# A nanobody against a DnaB-like N-terminal domain

The target is a DNA helicase DnaB-like N-terminal domain-containing protein from Alphaproteobacteria.

Target sequence: MCNALSPEKAVIWSVLHGLEPAGPLSADHFTLPAYRVWFACAQALRDGGEAVREDTMIRALRDAGHHPGRAELRSLKRLLGNPPPPRIRGNAGLLAQALLDRHAGRRMHIERLIN

Starting nanobody, numbered sequentially rather than by an antibody scheme: QVQLVESGGGLVQAGDSLRLSCAASGRTSSVFVMAWFRQAPGKEREFVAAINLVLGSTYYADSVRGRFTISKDNAKNTVNLRMNSLKSEDTAIYYCAAGRRIDTDLIYLPSFYVYWGQGTQVTVSS

This is the structural model for those sequences.
């Protein structure tokens, strides 16, 4: 389970590598605070015409007022330094849609189960 | 390039509430902070409130703390200022401003902000 790939991790990994900077996706679609900040910073860099790299991300994180600890930096550096595997690259759009669906909730499905 | 448009100003009585809105458009993902400033006739533009658009933290001038609330609406790409318990000294032109970074030492300075709206008048009669 520790190695299980979540939709959030798969999507942020793809975003860091420019593989699916989804149009309707926003930082609010991530539940993990670090991923929200990483998304916002990567989007800002890309919109400004800068590459998303370790050094540019660290600067963007600082500019956003975020001061990551050692473990967070290590995780970010690992994802930046390794391209997403083919199963993520080929499915980035579907994985992003999963985050959008989760954010919108499944209210009608839950109502059926409760009632 | 980011464009900011304020709305919601007007004439109200002391004690009333009012909500200002600032709609941002253009390359807004590079904006990390939005703020409200105000300028009364004959006075310098002064800081009112700011919000870190990434982390959600908020900042207020002492003169408005407890009465004003700044918030963001990501769905509409807007920042709001709800002003409660208005006083005649709150009369001013209110400006929306946006910046490309957060610096808690500089957040209250007008020169820190890159983009500015045209302003909206708030008049509080006694």
């Amino acid at each position: 389970m520790c190695n299980a790939l979540s939709p959030e991790k798969a999507v942020i990994w793809s975003v860091l590598h420019g593989l699916e900077p989804a149009g309707p996706l926003s930082a609010d679609h991530f539940t993990l605070p670090a991923y929200r900040v990483w998304f916002a910073c990567a989007q800002a860099l890309r919109d400004g015409g800068e590459a998303v790299r370790e050094d540019t991300m660290i600067r963007a994180l600082r500019d956003a007022g975020h001061h990551p600890g050692r473990a967070e930096l290590r995780s970010l550096k690992r994802l930046l330094g390794n391209p997403p595997p083919p199963r993520i690259r080929g499915n980035a759009g579907l994985l992003a849609q999963a985050l959008l669906d989760r954010h919108a909730g499944r209210r009608m499905h839950i109502e059926r189960l409760i009632n | 390039q980011v464009q900011l448009v304020e709305s919601g100003g007007g004439l109200v009585q002391a004690g009333d509430s009012l909500r200002l809105s600032c709609a941002a458009s253009g390359r807004t993902s590079s904006v990390f902070v939005m703020a409200w400033f105000r300028q009364a006739p004959g006075k310098e533009r002064e800081f009112v409130a700011a919000i870190n658009l990434v982390l959600g933290s908020t900042y207020y001038a002492d003169s408005v703390r407890g009465r004003f609330t700044i918030s963001k609406d990501n769905a509409k790409n807007t920042v709001n200022l709800r002003m409660n318990s208005l006083k005649s000294e709150d009369t001013a032109i209110y400006y929306c401003a946006a910046g490309r970074r957060i610096d808690t030492d500089l957040i209250y300075l007008p020169s820190f902000y890159v983009y500015w709206g045209q302003g909206t008048q708030v008049t509080v009669s006694s």

All structures and binding outcomes here are computed predictions, untested by experiment.

## 1. Ser29 to Ile

The starting nanobody is our first template, and the first replacement is Ser29 to Ile in its CDR1. The serine rests against target Gln43 and hydrogen-bonds to target Asp47.

Predicted affinity is essentially unchanged, so the template stays. Isoleucine touches both residues but cannot make the side-chain hydrogen bond. New contacts may compensate: binder Arg27 forms a salt bridge with Asp47, and binder Leu55 meets target His66.

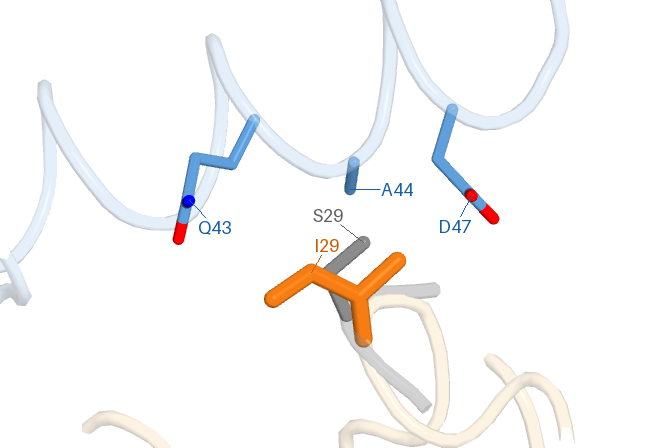
Ser29 to Ile beside target Gln43, Ala44 and Asp47, with the old side chain gray, the new one orange and target residues blue. Throughout, dashed lines are the polar contacts of just the one model drawn; only those that persist from model to model count as bonds in the text.

## 2. Arg100 to Leu

In the binder's CDR3, Arg100 only grazes target Asp63. This mutant changes Arg100 to Leu.

The replacement is predicted to weaken binding and is dropped. The mutant has no reliable modelled pose. Losing a positive charge near an aspartate could matter, but so faint a contact explains little.

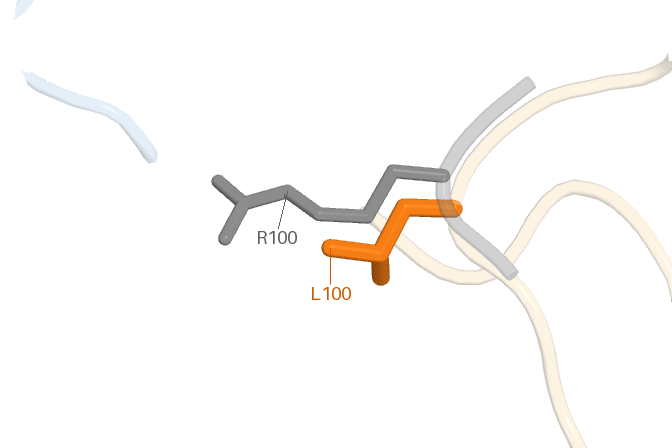
Arg100 to Leu, with no target residue near enough to draw.

## 3. Val33 to Thr

Next comes Val33 to Thr, at a CDR1 position with no consistent target contact.

Predicted affinity falls sharply, and the template keeps valine. No convincing pose emerges. Threonine has nearly the same shape but carries a hydroxyl in place of a methyl, so the binder may need a nonpolar group here to support its own loops.

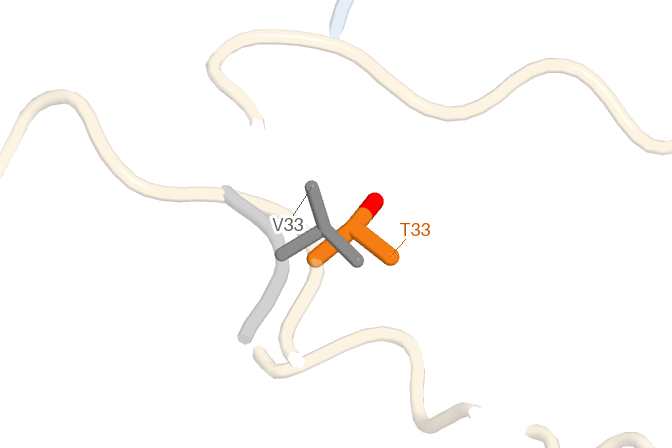
Val33 to Thr, with no target residue in drawing range.

## 4. Asn52 to Thr

Asn52, in CDR2, hydrogen-bonds to the backbone of target Ala64. The replacement is Asn52 to Thr.

This mutant is expected to be a weaker binder and is set aside. Its placement on the target is uncertain. Threonine can also form hydrogen bonds, but its shorter, branched side chain probably cannot reach the same partner.

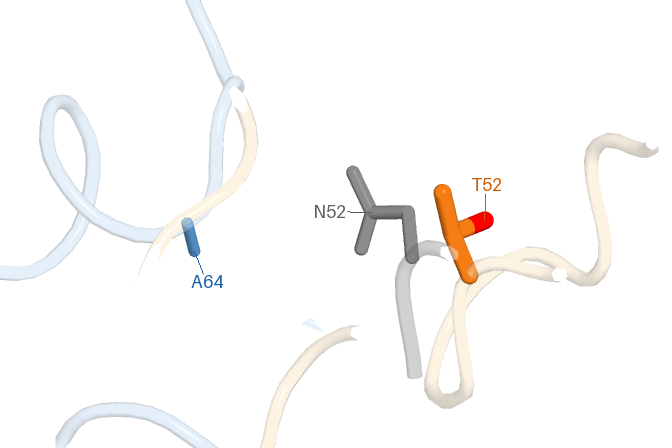
Asn52 to Thr next to target Ala64.

## 5. Leu109 to Arg

We change Leu109 to Arg in CDR3, where the leucine makes no lasting contact with the target.

Predicted affinity rises, and this mutant becomes the template. The arginine makes no lasting contact either, so the contacts do not explain the gain. An effect on loop shape or overall charge is possible.

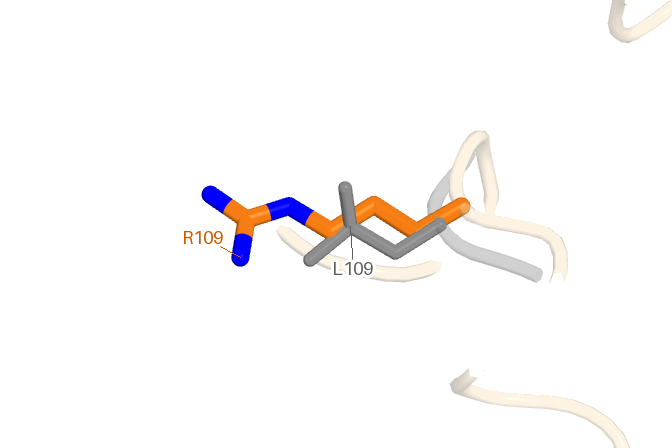
Leu109 to Arg, with no target residue close enough to show.

## 6. Ser30 to Val

Ser30 of CDR1 brushes target Ala44 and Asp47. Here we replace Ser30 with Val.

The change is predicted to stabilize the complex, so Val30 joins Arg109 in the template. Valine settles against Asp47. Its branched, nonpolar side chain probably covers this part of the target helix better than a small serine does.

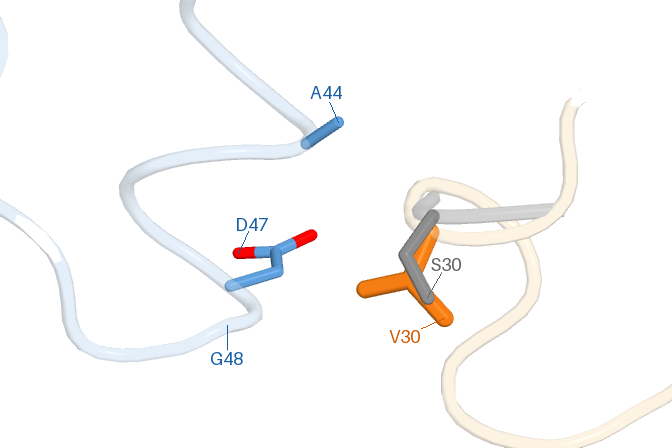
Ser30 to Val near target Ala44, Asp47 and Gly48.

## 7. Ser29 to Lys

Binder Ser29 now lies against target Gln43 and Asp47 and hydrogen-bonds to the latter. The mutant changes Ser29 to Lys.

Predicted affinity holds level, and serine stays. Lysine touches the same residues and hydrogen-bonds to Asp47 through its own backbone. No salt bridge appears, which may be why the added charge brings nothing.

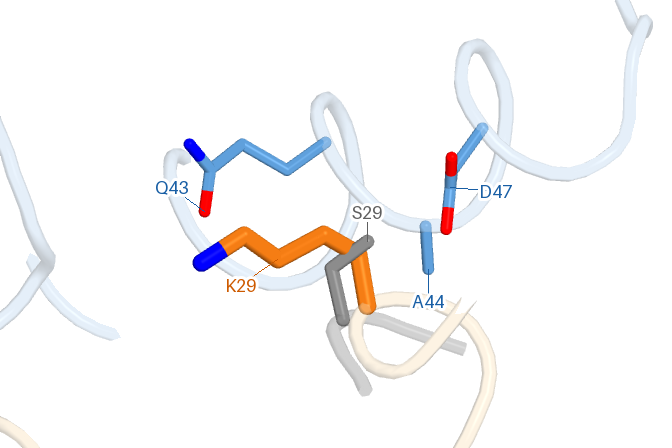
Ser29 to Lys alongside target Gln43, Ala44 and Asp47.

## 8. Ser29 to Tyr

The same binder serine, touching target Gln43 and bonded to Asp47, now undergoes the replacement Ser29 to Tyr.

This is predicted to destabilize the complex severely, and the mutant is discarded. It has no dependable pose. Since isoleucine and lysine are tolerated, the likely problem is fitting a broad, rigid ring against the helix.

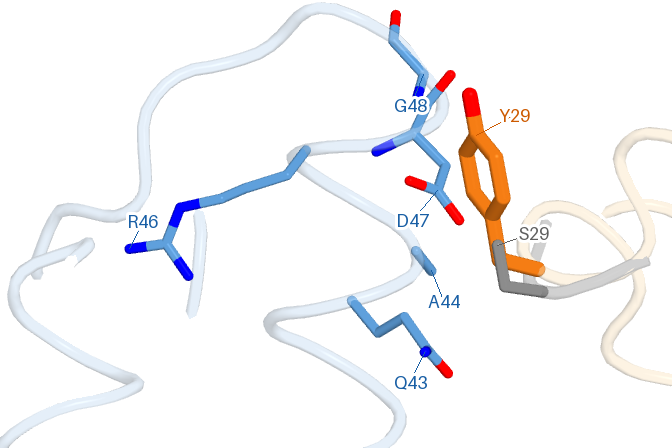
Ser29 to Tyr, laid onto the template's pose, with target Gln43, Ala44, Arg46, Asp47 and Gly48.

## 9. Leu106 to Tyr

Leu106 in CDR3 has no regular contact with the target. We try Leu106 to Tyr.

The mutant is expected to bind about as well as the template, which is retained. Tyrosine also stays clear of the target, so its ring and hydroxyl presumably have nothing to engage.

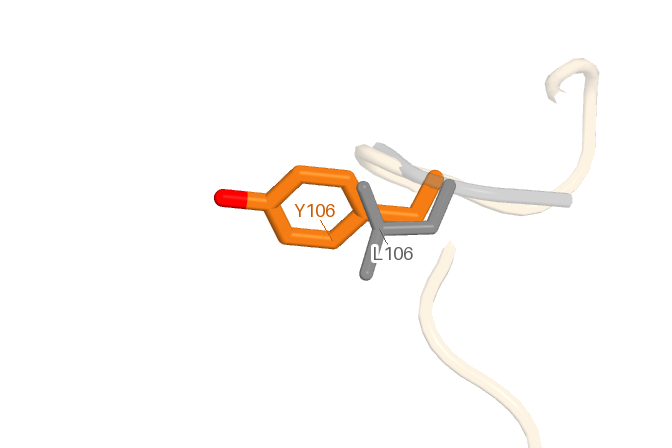
Leu106 to Tyr, with no target residue near enough to appear.

## 10. Asn52 to Asp

The replacement Asn52 to Asp alters the CDR2 side chain that hydrogen-bonds to the backbone of target Ala64.

Predicted affinity decreases steeply, so asparagine remains. The aspartate loses touch with the target, and the pose shifts. Binder Val30 leaves Asp47, and binder Phe32 leaves Ala44 and Asp63. Binder Val54 now touches target Arg36 and bonds to it through its own backbone, while binder Leu55 meets target Pro33.

Aspartate matches asparagine in size but cannot donate a hydrogen bond to a backbone carbonyl. Together with the threonine result, this suggests that the position needs both a donor and the reach to use it.

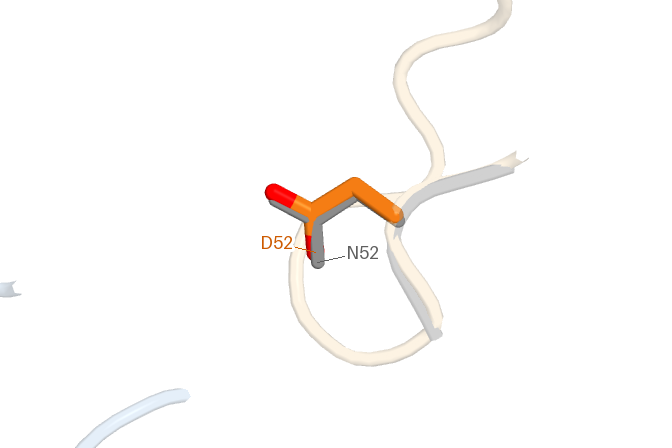
Asn52 to Asp, with the old binder laid onto the new pose and no target residue close enough to draw.

## 11. Arg100 to Leu

We return to Arg100 to Leu, now on the template carrying Val30 and Arg109. The binder's arginine still just skims target Asp63.

This time predicted affinity hardly moves, and the template is unchanged. Leucine skims Asp63 too. The contrast with mutant 2 suggests that the effect of a replacement depends on the rest of the binder.

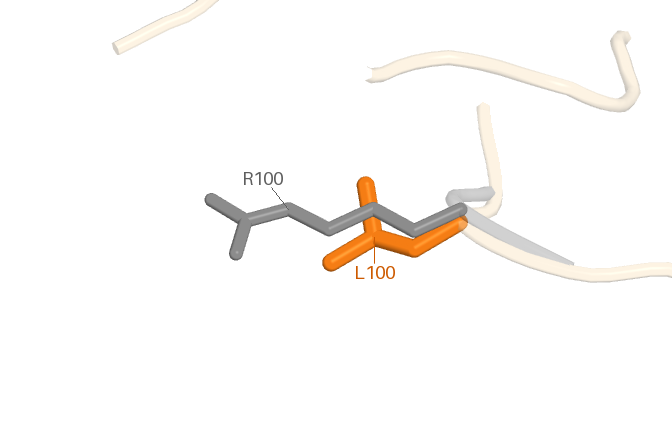
Arg100 to Leu, with no target residue within drawing distance.

## 12. Phe32 to Leu

Phe32 in CDR1 lies against target Cys41, Ala44, Asp63 and Ala64. This mutant changes Phe32 to Leu.

It is expected to be a much weaker binder and is rejected. No trustworthy pose is found. The ring bridges two helical stretches of the target, and leucine, though also hydrophobic, is probably too small and the wrong shape to fill that space.

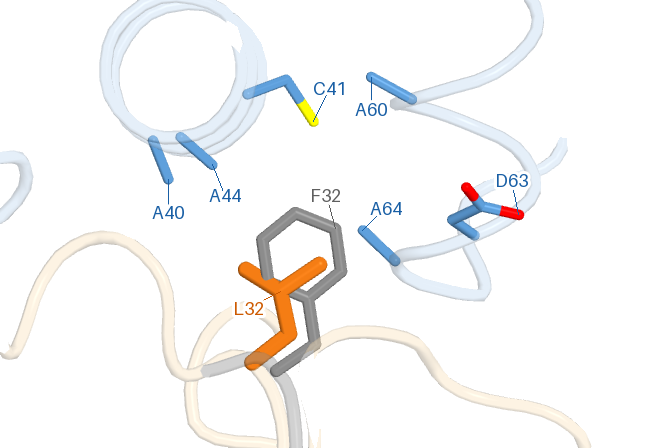
Phe32 to Leu among target Ala40, Cys41, Ala44, Ala60, Asp63 and Ala64.

## 13. Val30 to Pro

Binder Val30 rests on target Asp47. The replacement is Val30 to Pro.

Predicted affinity increases, making this mutant the new template. Proline sits against target Leu45, Gly48 and Glu50, where the helix gives way to a loop. Binder Phe32 gains contact with Ala60, and binder Val54 with Cys41. Meanwhile, binder Arg27 and Ser29 lose their hydrogen bonds to Asp47, and Ser29 leaves Gln43.

Proline restricts the backbone and may hold CDR1 in a shape that seats the nonpolar side chains more snugly. That fit appears to outweigh the lost hydrogen bonds.

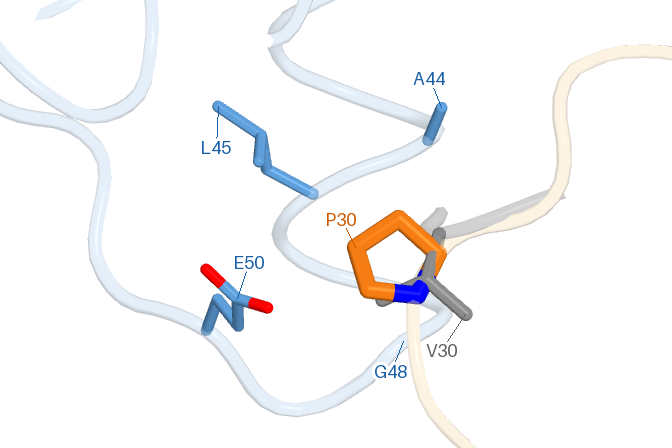
Val30 to Pro, with the old binder laid onto the new pose, near target Ala44, Leu45, Gly48 and Glu50.

## 14. Ser29 to Lys

With Pro30 beside it, binder Ser29 makes only glancing contact with target Gly48. We again change Ser29 to Lys.

The replacement is predicted to leave binding much as it is and is not kept. Lysine makes the same faint contact, consistent with a position now at the rim of the interface.

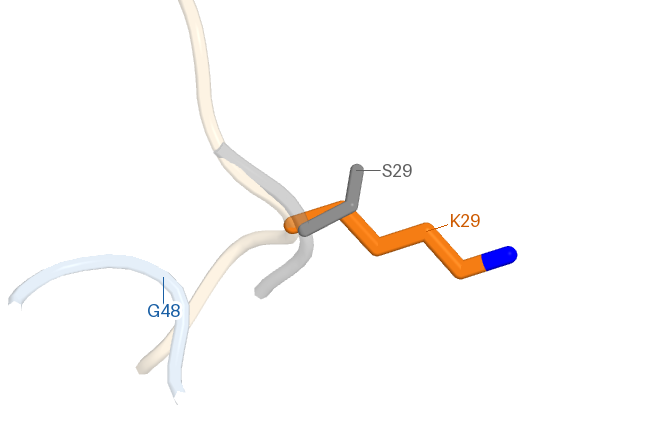
Ser29 to Lys near target Gly48.

## 15. Arg100 to Leu

The replacement Arg100 to Leu is now made on the Pro30 template, where the binder's arginine lightly touches target Asp63.

No real change in affinity is predicted, and arginine stays. Leucine's contact is equally slight, so the charge here seems to contribute little in this template.

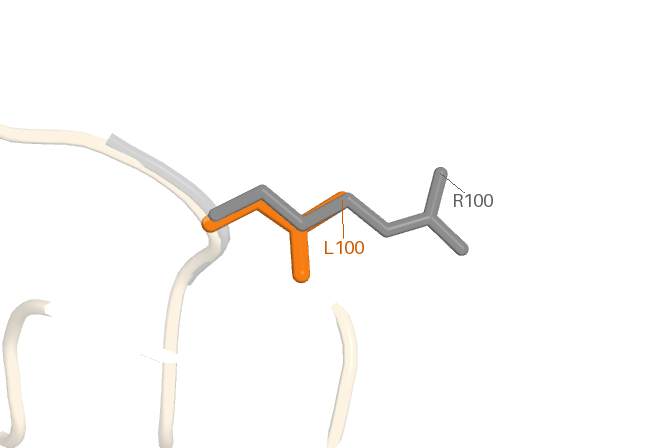
Arg100 to Leu, with no target residue close enough to include.

## 16. Arg101 to Leu

Its CDR3 neighbor, Arg101, presses directly against target Asp63. We change Arg101 to Leu.

Predicted affinity falls a long way, and the template stands. Leucine still touches Asp63, while in CDR1 Pro30 loses target Gly48 and Ser29 gains a backbone-to-backbone hydrogen bond with it. A purely nonpolar side chain is probably a poor neighbor for a carboxylate, which is costly to shield from water.

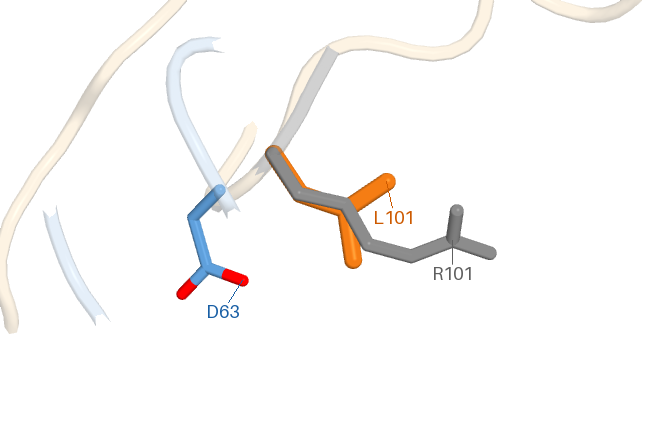
Arg101 to Leu against target Asp63.

## 17. Pro30 to Met

Binder Pro30 contacts target Leu45, Gly48 and Glu50. This mutant changes Pro30 to Met.

The replacement is predicted to weaken binding greatly, so proline is retained. Methionine lies on Asp47 and Gly48, and the earlier arrangement largely returns. Binder Arg27 and Ser29 bond to Asp47 again and Ser29 regains Gln43, while binder Phe32 loses Ala60 and Val54 loses Cys41. The reversal supports the idea that a compact, constrained residue sets the fit, which flexible methionine cannot do.

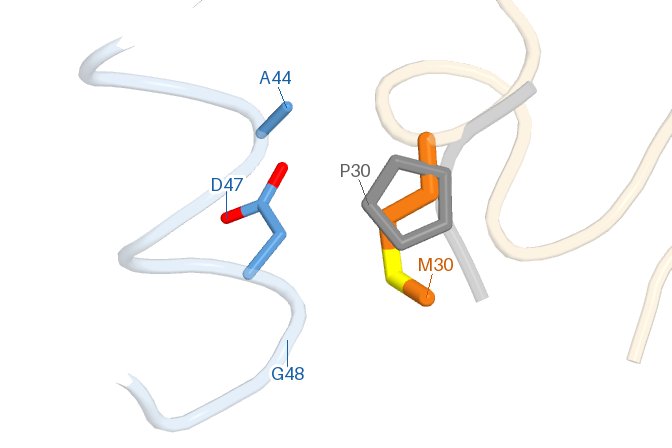
Pro30 to Met, with the old binder laid onto the new pose, beside target Ala44, Asp47 and Gly48.

## 18. Arg101 to His

We replace binder Arg101, which leans on target Asp63, with His.

Predicted affinity stays about the same, and the template keeps arginine. Histidine maintains the contact with Asp63. It is polar but usually uncharged, so comparison with leucine suggests that polarity matters more here than a full positive charge.

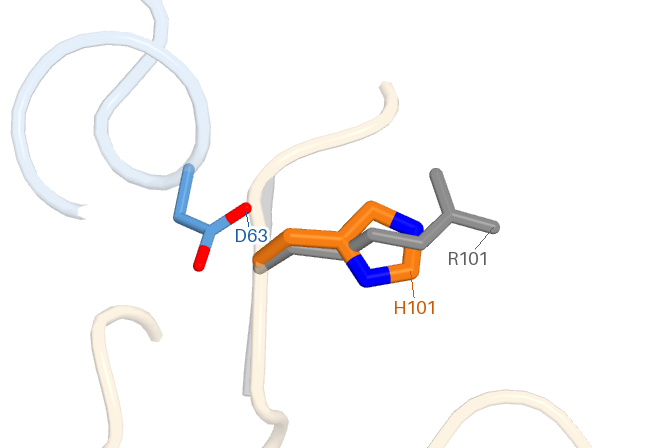
Arg101 to His beside target Asp63.

## What this target wants from a binder

The best design is mutant 13, which differs from the start by Ser30 to Pro (by way of valine) and Leu109 to Arg. It is expected to be a much stronger binder than the starting nanobody, and its interface is modelled with confidence.

Final sequence: QVQLVESGGGLVQAGDSLRLSCAASGRTSPVFVMAWFRQAPGKEREFVAAINLVLGSTYYADSVRGRFTISKDNAKNTVNLRMNSLKSEDTAIYYCAAGRRIDTDLIYRPSFYVYWGQGTQVTVSS

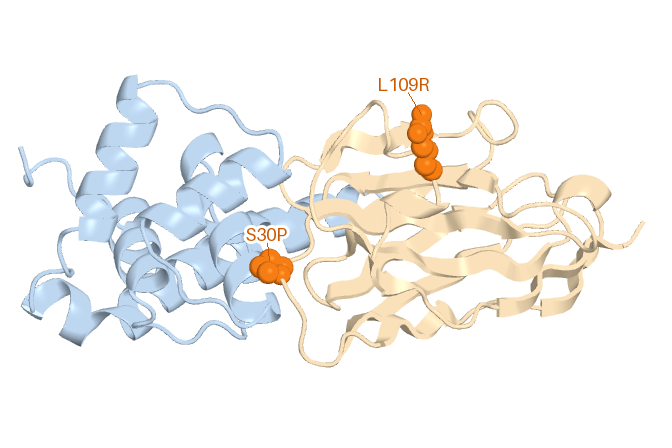
The final complex, with the target pale blue, the binder pale orange and side chains that differ from the start as orange spheres.

The predictions favor close nonpolar packing on an alanine-rich helical surface. Binder Phe32 supplies an aromatic ring across target Ala44, Ala60, Asp63 and Ala64, and compact Pro30 fits against Leu45, Gly48 and Glu50. At the binder's position 52 they favor asparagine, bonded to the backbone of Ala64, and at 101 a polar residue, arginine or histidine, beside Asp63.

Other contacts persist but are never tested by replacement. Binder Val54 covers target Val37, Ala40, Cys41 and Ala64, and binder Leu55 touches His66. Framework Asn74 hydrogen-bonds to target Asp28, while binder Ile102 touches Ala64 and pairs its backbone with that of Asp63.

Away from direct contact, the predictions favor keeping the binder's Val33 and Arg109. Binder position 106 accepts tyrosine, 100 accepts leucine in the later templates, and 29 accepts isoleucine or lysine where tried. They argue against tyrosine at 29, methionine at 30, leucine at 32 or 101, threonine at 33, and threonine or aspartate at 52.